Target, alpha-D-ribose 1-methylphosphonate 5-triphosphate synthase subunit PhnH: MERQTLAVAASGRTLLPGFEDPVGDAQATFRAALDALAHPGRICEILAGSGVPEGLSPAMAALLLTLVDVDTPLWLPESASAETLAFLRFHCACPIVPSPSLARFAAVPAGFAAPALSSCHQGDPAYPDQSTTLLIEVESLDAGPQAVLSGPGIQTRQTLAAAGLPEGFWREWRINHQRFPLGVDVFLTQGRRICGLPRSTRLEN

Starting antibody Fv: VH: EVQLVQSGGDLVQPGGSLRLSCAVSGFPISSNNMTWVRQAPGRGLEWVSLILLRGKTRYADSVKGRFTISRDNSKNTLYLQMNSLRVEDTAVYYCARETYNKDIFSVLDYWGQGTLVTVSS VL: DIQMTQSPSALSASVGDRVTITCQASQDLKNLLNWYQQKPGKAPKLLIYDTSKLHTGVPSRFSGGGSGTDFTFTISSLQPEDIATYYCHQNLYIPDTFGQGTKVELK

Computed backbone of the complex, before any changes:
């Protein structure tokens, strides 16, 4: 495997690297994220590679490296691993906030309890873009109970069969959708794959 | 051999400006995070500013809007531009490298020798 | 901001004595706590990183321990060259914060 060249040149040490091509990989990951939101419920693949700290999936790491920087408040569960926290400190230097209501992004790695959608920042009429975007690692994107989705970006119906969603997730989603144009957007991650759920997406079943 | 050689310290009046330099040899600053830390006389250490290898910056609240961290990769030199200086900015200023790899999480492993900035009438 | 409280603020000990300094953080730092030594007129020098790992070239009489919010730094047998001020440091959360320092002197 090729070493991350940005970190190696002077010291000979190996970093736990960010993207191999920082500009190109970030652009590709951002386009995949936009595509996932534009086509809710469809599974997209993140092709960009990076080092992956213990506790994150490759897709979640790529989204965080792309979406979170020095000006972006991030919430994580208190029990997030030291390796995850150090990785984010080094590559993103983002503010870590104590409550998802203060966060632009909230990330929930595998095995952690997700916050209620209502506990996140819902946005407000003057600043709707200030709402929290939630990243949730799931067990599977295609081997769970079937949800039927509709709304912008969906021609008629789209199915999503995620396993390992937080308890009561779809019940909370209905309430979140009713808050439109306020509310939160969600990315589901698993391995190298993502799925987007913008606040405008309706659960039909 | 890693060396961080600092310069630019001076006596300045309140409201004045000063630019500190940290000339680095032994590693490229473009591939590392770099930090400024200061120490007021007889006091402890206070983090001031950080520049990430990709160029984004963070500042302590006490200096935000007045200080600017920057670098010149072609000269392998880190800078701290200090404007609107106050008496409480009087300190020895250190530059340092933030080291990170899979065996060592985020530490300040190499430090410059320090340069004194005195702000007084 | 993360508050870092060292105890004691100063101590006197004889050559050969065991010296212990504590550091308490206002939030859980996992194992991401570092210790620096600063001799008068010099820059700080990294001794211990990630709670207990010795930096290259640091004598084995130095050690660290703890986790979460409570950390210790120990010199097993004080030497004259260990006279310095010692700082704990966290850089997990921005801004980085340091303990107020512990000055170690010969008795």
């Amino acid at each position: 495997m090729e070493r991350q060249t940005l970190a190696v040149a002077a010291s000979g040490r190996t970093l736990l690297p960010g993207f191999e091509d920082p500009v190109g990989d970030a652009q590709a990951t951002f386009r995949a994220a936009l595509d996932a939101l534009a086509h809710p419920g469809r599974i997209c693949e993140i092709l960009a590679g990076s080092g992956v700290p213990e506790g994150l999936s490759p897709a979640m790491a790529a989204l965080l490296l792309t979406l979170v920087d020095v000006d972006t408040p991030l919430w994580l569960p208190e029990s997030a691993s030291a390796e995850t926290l150090a990785f984010l400190r080094f590559h993103c230097a983002c503010p870590i906030v104590p409550s998802p209501s203060l966060a632009r992004f909230a990330a929930v790695p595998a095995g952690f309890a997700a916050p209620a959608l209502s506990s996140c920042h819902q946005g407000d009429p003057a600043y709707p873009d200030q709402s929290t975007t939630l990243l949730i690692e799931v067990e599977s994107l295609d081997a769970g109970p079937q949800a039927v989705l509709s709304g912008p970006g969906i021609q008629t119906r789209q199915t999503l069969a995620a396993a390992g969603l937080p308890e009561g997730f779809w019940r909370e989603w209905r309430i979140n959708h009713q808050r439109f144009p306020l509310g939160v957007d969600v990315f589901l991650t698993q391995g190298r794959r993502i799925c987007g759920l913008p606040r405008s997406t309706r659960l039909e079943n | 051999e890693v060396q961080l050689v600092q310069s630019g310290g001076d006596l300045v009046q309140p409201g004045g400006s000063l630019r500190l330099s940290c000339a680095v040899s032994g590693f490229p600053i473009s591939s590392n995070n770099m930090t400024w830390v200061r120490q007021a006389p007889g006091r402890g250490l206070e983090w001031v500013s950080l520049i990430l290898l990709r160029g984004k910056t963070r500042y302590a609240d006490s200096v935000k809007g007045r200080f600017t961290i920057s670098r010149d990769n072609s000269k392998n030199t880190l800078y701290l531009q200090m404007n609107s200086l106050r008496v409480e900015d009087t300190a020895v200023y250190y530059c340092a490298r933030e080291t990170y790899n899979k065996d060592i999480f985020s530490v300040l492993d190499y430090w410059g020798q320090g340069t004194l900035v005195t702000v007084s009438s | 901001d993360i508050q870092m409280t060292q105890s004691p603020s100063a101590l006197s000990a004889s050559v050969g004595d065991r010296v212990t300094i504590t550091c308490q953080a206002s939030q859980d730092l996992k194992n991401l706590l570092n210790w620096y030594q600063q001799k008068p007129g010099k820059a700080p020098k990294l001794l211990i990183y990630d709670t207990s790992k010795l930096h290259t070239g640091v004598p084995s009489r130095f050690s660290g321990g703890g986790s979460g919010t409570d950390f210790t730094f120990t010199i097993s047998s004080l030497q004259p060259e260990d006279i310095a001020t010692y700082y704990c440091h966290q850089n997990l959360y921005i801004p980085d914060t340091f303990g107020q320092g512990t000055k170690v002197e010969l008795k």

The site centres on the target's helix from A82 to C92, with the loop that follows it and nearby loops around L16, V70 and A80. Residues are numbered sequentially along each chain, without an antibody numbering scheme. All structures and binding outcomes here are computer predictions, not measurements.

At the start, heavy-chain N33, L53, E98 and Y100 gather around the target's F90. Heavy-chain E98 and light-chain D96 form salt bridges with the target's R89, while light-chain K30 and L32 meet the start of the helix at A82.

The first candidate combines heavy-chain F105W with light-chain N31G and L92N. As long as these are included, the binder is predicted to fall far short of the starting design. Originally, heavy-chain F105 rests against the target's E83 and A86, light-chain L92 covers its L85, and light-chain N31 grazes its A82. The variant cannot be placed reliably, so there are no new contacts to read. A bulkier ring may crowd the helix, or a polar amide may suit L85 poorly, but the effects cannot be separated.

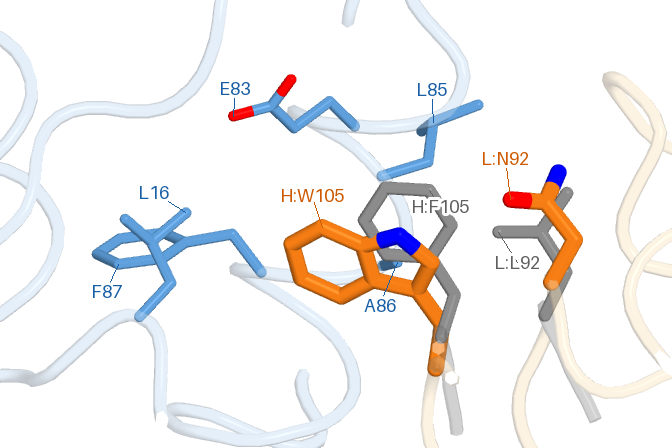
Heavy-chain F105W and light-chain L92N are overlaid on the earlier pose near the target's E83, L85 and A86, with old side chains gray, new ones orange and target residues blue. These views use one predicted model apiece and draw its polar contacts as dashes; the text goes by what most predictions agree on, which may be fewer bonds.

The variant with light-chain N31Y and N91A is predicted to bind better than the starting design. Where asparagine only grazed the target's A82, Y31 lies against it and hydrogen-bonds to the target's E83. Tyrosine offers both a flat nonpolar face and a hydroxyl, which plausibly explains the gain. Light-chain A91 keeps the hydrogen bond to the target's R89, since that bond uses the binder's backbone. Although contacts with the target's L15 and L85 thin out elsewhere, this becomes the best design so far, and both replacements carry forward.

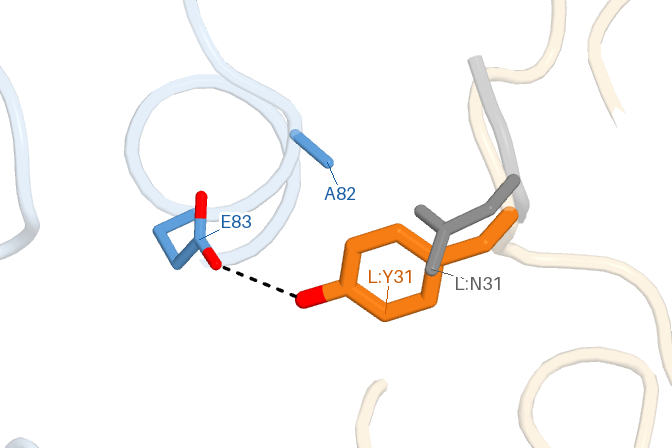
Light-chain N31Y is shown with the target's A82 and E83.

With heavy-chain N32Y and light-chain I94V, the binder is expected to be on par with the best design so far. Neither residue at heavy-chain 32 makes lasting contact with the target, so the added ring goes unused. Light-chain V94, one carbon shorter than isoleucine, still reaches the target's R89 and A93. Neither replacement is kept.

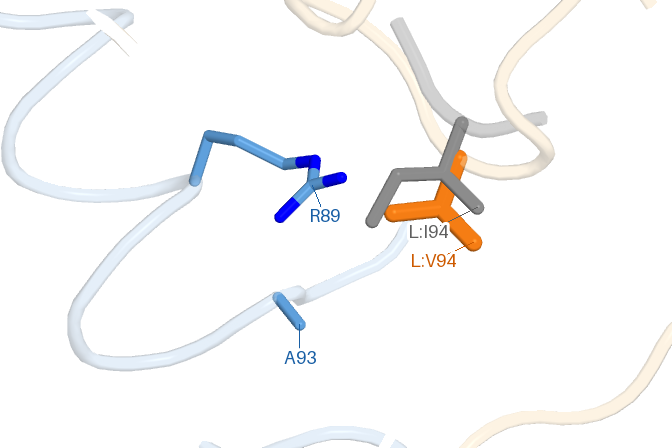
Light-chain I94V is shown with the target's R89 and A93.

Pairing heavy-chain L53T with light-chain I94V has no expected effect on affinity. Threonine gives up most of leucine's contact with the target's F90, and this time valine reaches R89 without A93. Meanwhile heavy-chain K102 settles against the target's T14 and forms a backbone-to-backbone hydrogen bond. The losses may be minor or offset by this gain, and the design stays as it was.

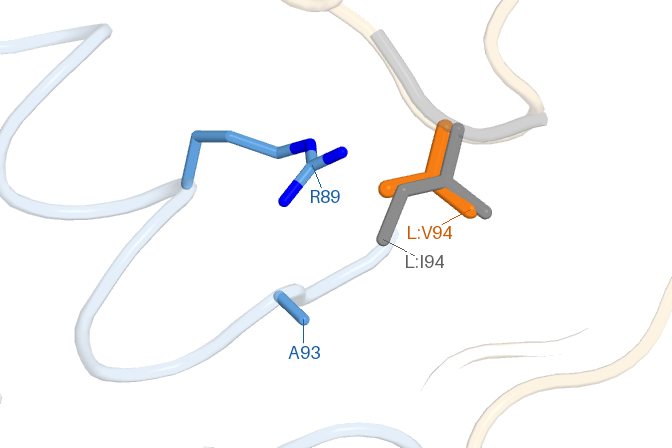
Light-chain I94V is shown beside the target's R89 and A93.

Carrying heavy-chain L52P and light-chain A91K, the binder is severely impaired in predicted binding relative to the best design so far. Heavy-chain L52 had covered the target's C92 and A93, and light-chain A91 had bonded to its R89. No dependable complex emerges for the variant. Proline could distort its loop, and lysine would bring a positive charge close to the target's arginine. Either might be enough, and both are dropped.

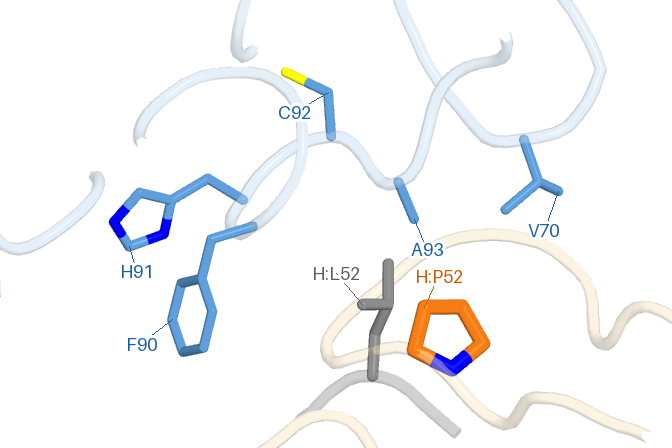
Heavy-chain L52P is shown with the target's V70 and F90 through A93.

For the heavy-chain E98R and Y100F variant, predicted binding deteriorates sharply. Before the change, E98 pairs with the target's R89, and Y100 nestles among its L16, A86, F87 and F90. Afterwards the binding geometry is too uncertain to interpret. Phenylalanine removes only a hydroxyl, whereas arginine turns an attraction to R89 into a potential repulsion. The charge reversal is therefore the likelier cause, though it is not tested alone, and the pair is discarded.

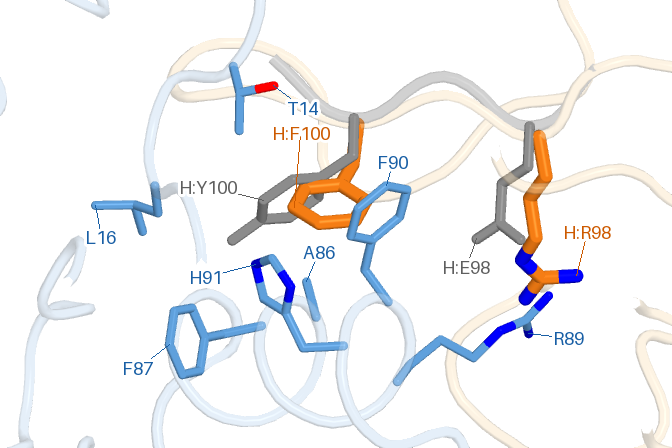
Heavy-chain E98R and Y100F are overlaid on the earlier pose near the target's L16, A86, F87, R89 and F90.

As long as heavy-chain N101D and light-chain Y31I are included, the binder is expected to underperform the best design so far. Heavy-chain D101 turns glancing contacts with the target's R13 and L15 into close ones and adds a salt bridge to R13. Light-chain I31, however, loses the tyrosine's hold on the target's A82 and E83. Losing that hold seems to cost more than the new bridge returns, so the tyrosine stays and the aspartate is not adopted.

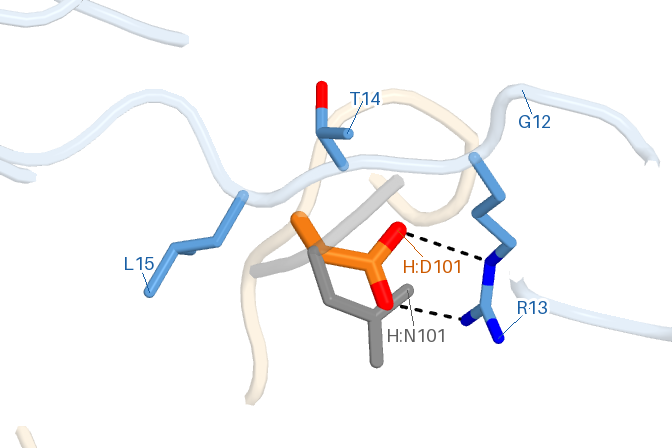
Heavy-chain N101D is shown with the target's G12 through L15.

The variant with heavy-chain F105L and S106L and light-chain I94V is predicted to bind better than the best design so far. Heavy-chain L105 keeps phenylalanine's contact with the target's A86, and light-chain V94 keeps R89 while letting go of A93. The largest change is at heavy-chain 106, where serine only skimmed the helix and leucine fits against the target's A86, R89 and F90. Filling this space with a hydrophobic side chain is the most plausible source of the gain, as I94V has already appeared in neutral candidates. All three replacements carry forward.

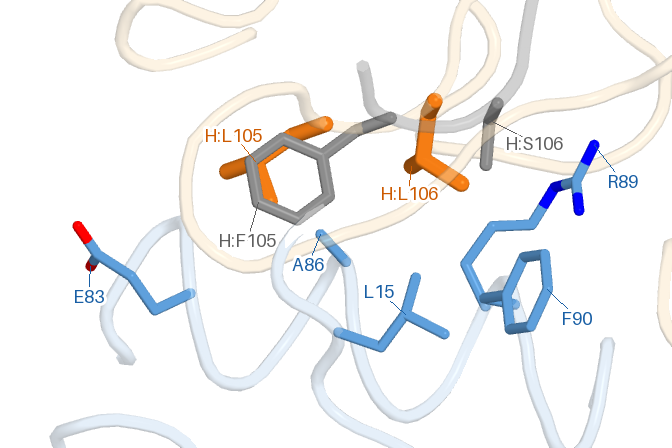
Heavy-chain S106L and F105L are shown with the target's A86, R89 and F90.

With heavy-chain L53T and N101S, the binder is expected to match this updated design. Threonine again draws back from the target's F90. Heavy-chain N101, which now touches the target's T14 and L15 and hydrogen-bonds to the T14 backbone, becomes a serine that only brushes that loop. These contacts appear to contribute little, and neither replacement is kept.

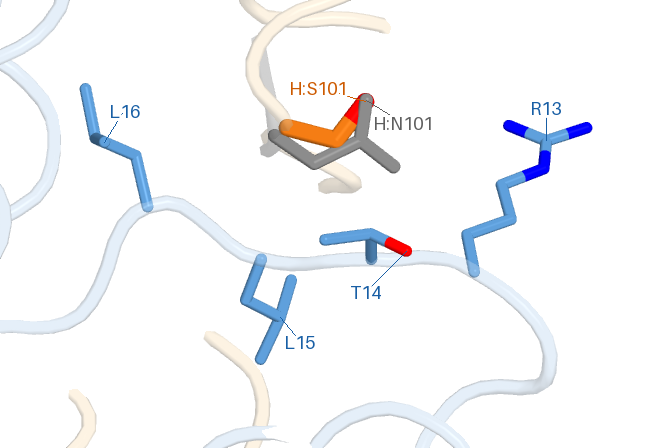
Heavy-chain N101S is shown with the target's R13 through L16.

No effect on affinity is expected from light-chain H55Y with A91S. Light-chain H55 only grazed the target's R13, and tyrosine makes no persistent contact. Serine at light-chain 91 preserves the backbone hydrogen bond to the target's R89, as asparagine and alanine do, so a small side chain seems sufficient. The best design so far is unchanged.

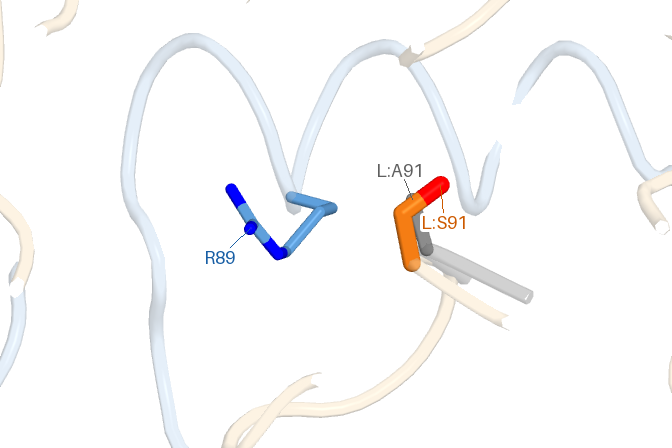
Light-chain A91S is shown with the target's R89.

Carrying heavy-chain L50N and light-chain L32F, the binder is greatly impaired in predicted binding. Heavy-chain 50 goes from lightly touching the target's R89 and A93 to lightly touching R89 alone, while light-chain F32 extends leucine's contact with A82 to A86. But the antibody shifts on the target, breaking the hydrogen bonds from heavy-chain R58 to the A93 backbone and from light-chain Y31 to E83. The larger ring may push the partners out of register, or asparagine may weaken the support beneath the loops. Both are dropped.

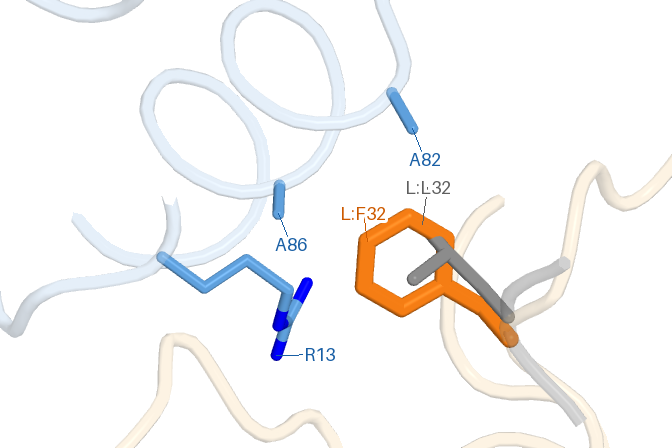
Light-chain L32F is shown with the target's R13, A82 and A86.

For the heavy-chain N33L and R97G variant, modelled binding deteriorates a great deal. Leucine still touches the target's F90 but cannot make asparagine's hydrogen bond to its backbone. Glycine removes a positive charge near the target's R13, which now pairs with light-chain D50. Despite that and other new contacts, heavy-chain Y100, L105 and L106 lose touch with the target's F87, A86 and F90, respectively. The missing hydrogen bond or a loosened CDR-H3 loop could be responsible, and neither replacement is retained.

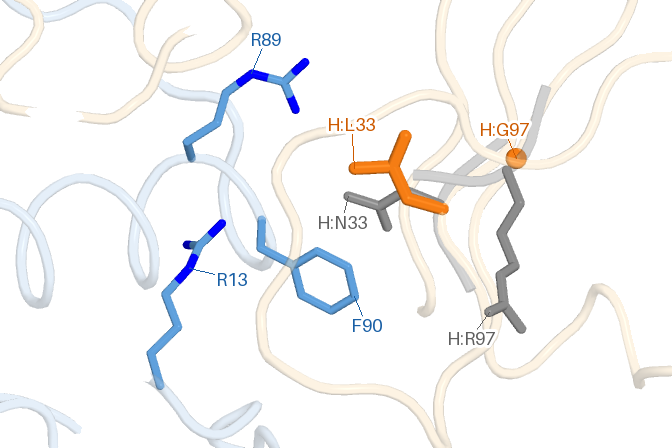
Heavy-chain N33L and R97G are shown with the target's R13, R89 and F90.

As long as heavy-chain K56G and light-chain T51A are included, the binder is predicted to outbind the best design so far. Glycine gives up lysine's salt bridge with the target's D69 and most of its contact with V70. In exchange, nearby heavy-chain R54 gains a hydrogen bond to the target's V68 backbone and contact with C92. Light-chain 51 stays clear of the target throughout. A reasonable inference is that glycine provides room or flexibility for R54 to settle in, and that this outweighs the salt bridge. Both replacements carry forward.

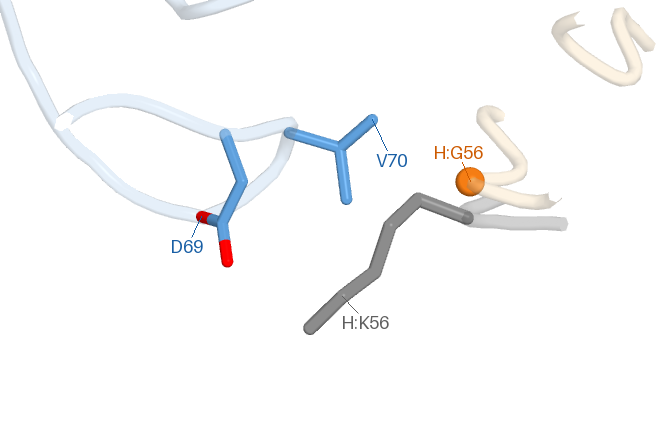
Heavy-chain K56G is shown with the target's D69 and V70.

The heavy-chain L52F and R54K variant is predicted to bind far worse than this new design. Arginine's broad guanidinium group hydrogen-bonds to the target's backbone at L65, V68 and H91, whereas lysine keeps only the H91 bond and leaves C92. Phenylalanine also trades the target's C92 for V70, and heavy-chain R58 loses its bond to the A93 backbone. Conserving charge does not conserve a hydrogen-bond network, though the bulkier ring may share the blame. The pair is discarded.

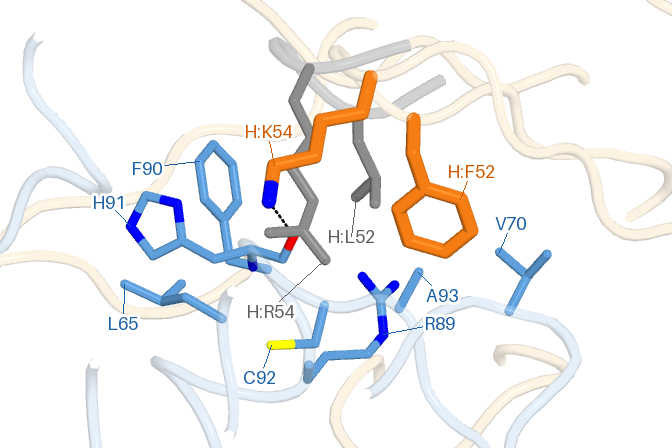
Heavy-chain L52F and R54K are shown with the target's L65, V70, H91, C92 and A93.

With heavy-chain L53G and L105E, the binder is predicted to stay level with the best design so far. Glycine abandons the target's F90, agreeing with the earlier hints that heavy-chain 53 matters little. Glutamate exchanges leucine's contact with the target's A86 for a salt bridge to R13. As with N101D, pairing with R13 comes without a net gain, and the design is left alone.

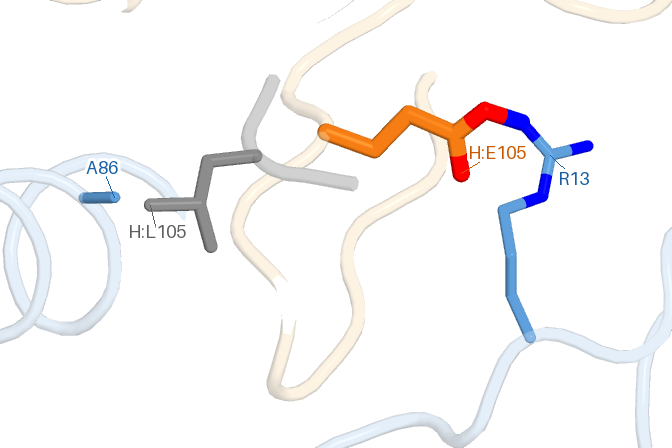
Heavy-chain L105E is shown with the target's R13 and A86.

Heavy-chain T57V with Y100L is expected to leave affinity about the same. Heavy-chain 57 only skims the target's V70 with either side chain. Leucine at heavy-chain 100 meets the same target residues as tyrosine: L16, A86, F87 and F90. This patch seems to need hydrophobic bulk rather than a ring or hydroxyl, which strengthens the suspicion that E98R caused the earlier collapse. Neither replacement is adopted.

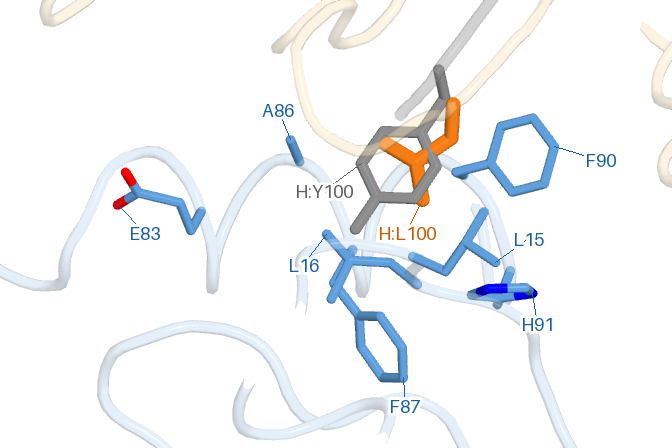
Heavy-chain Y100L is shown with the target's L16, A86, F87 and F90.

The best design overall carries heavy-chain K56G, F105L and S106L with light-chain N31Y, T51A, N91A and I94V. Its interface is modelled with confidence, and it is predicted to bind far better than the starting antibody.

Final design: VH: EVQLVQSGGDLVQPGGSLRLSCAVSGFPISSNNMTWVRQAPGRGLEWVSLILLRGGTRYADSVKGRFTISRDNSKNTLYLQMNSLRVEDTAVYYCARETYNKDILLVLDYWGQGTLVTVSS VL: DIQMTQSPSALSASVGDRVTITCQASQDLKYLLNWYQQKPGKAPKLLIYDASKLHTGVPSRFSGGGSGTDFTFTISSLQPEDIATYYCHQALYVPDTFGQGTKVELK

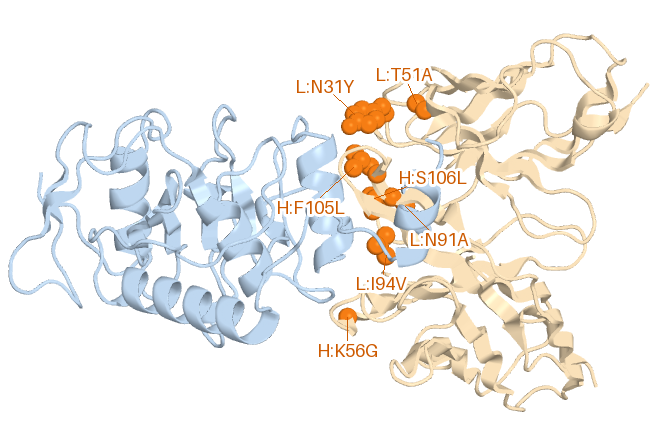
The final complex is shown with the target pale blue, the binder pale orange and the side chains that differ from the start as orange spheres.

For this target, the predictions favor hydrophobic side chains at heavy-chain 100 and 106 against the helix face bearing A86 and F90, and acidic residues at heavy-chain 98 and light-chain 96 to meet its R89. Around that core, they favor well-placed hydrogen bonds: light-chain Y31 to the target's E83, and heavy-chain N33, R54 and R58 to its backbone, with glycine at heavy-chain 56 apparently helping R54. Heavy-chain 53, 57 and 101 and light-chain 94 tolerate some change, and salt bridges to the target's R13 show no clear benefit.

Because replacements came in groups, the cautions are inferences. The predictions argue against positive charge facing the target's R89, proline or a large ring at heavy-chain 52, extra bulk at heavy-chain 105 or light-chain 32, and giving up the hydrogen bonds that appear to hold the antibody in register.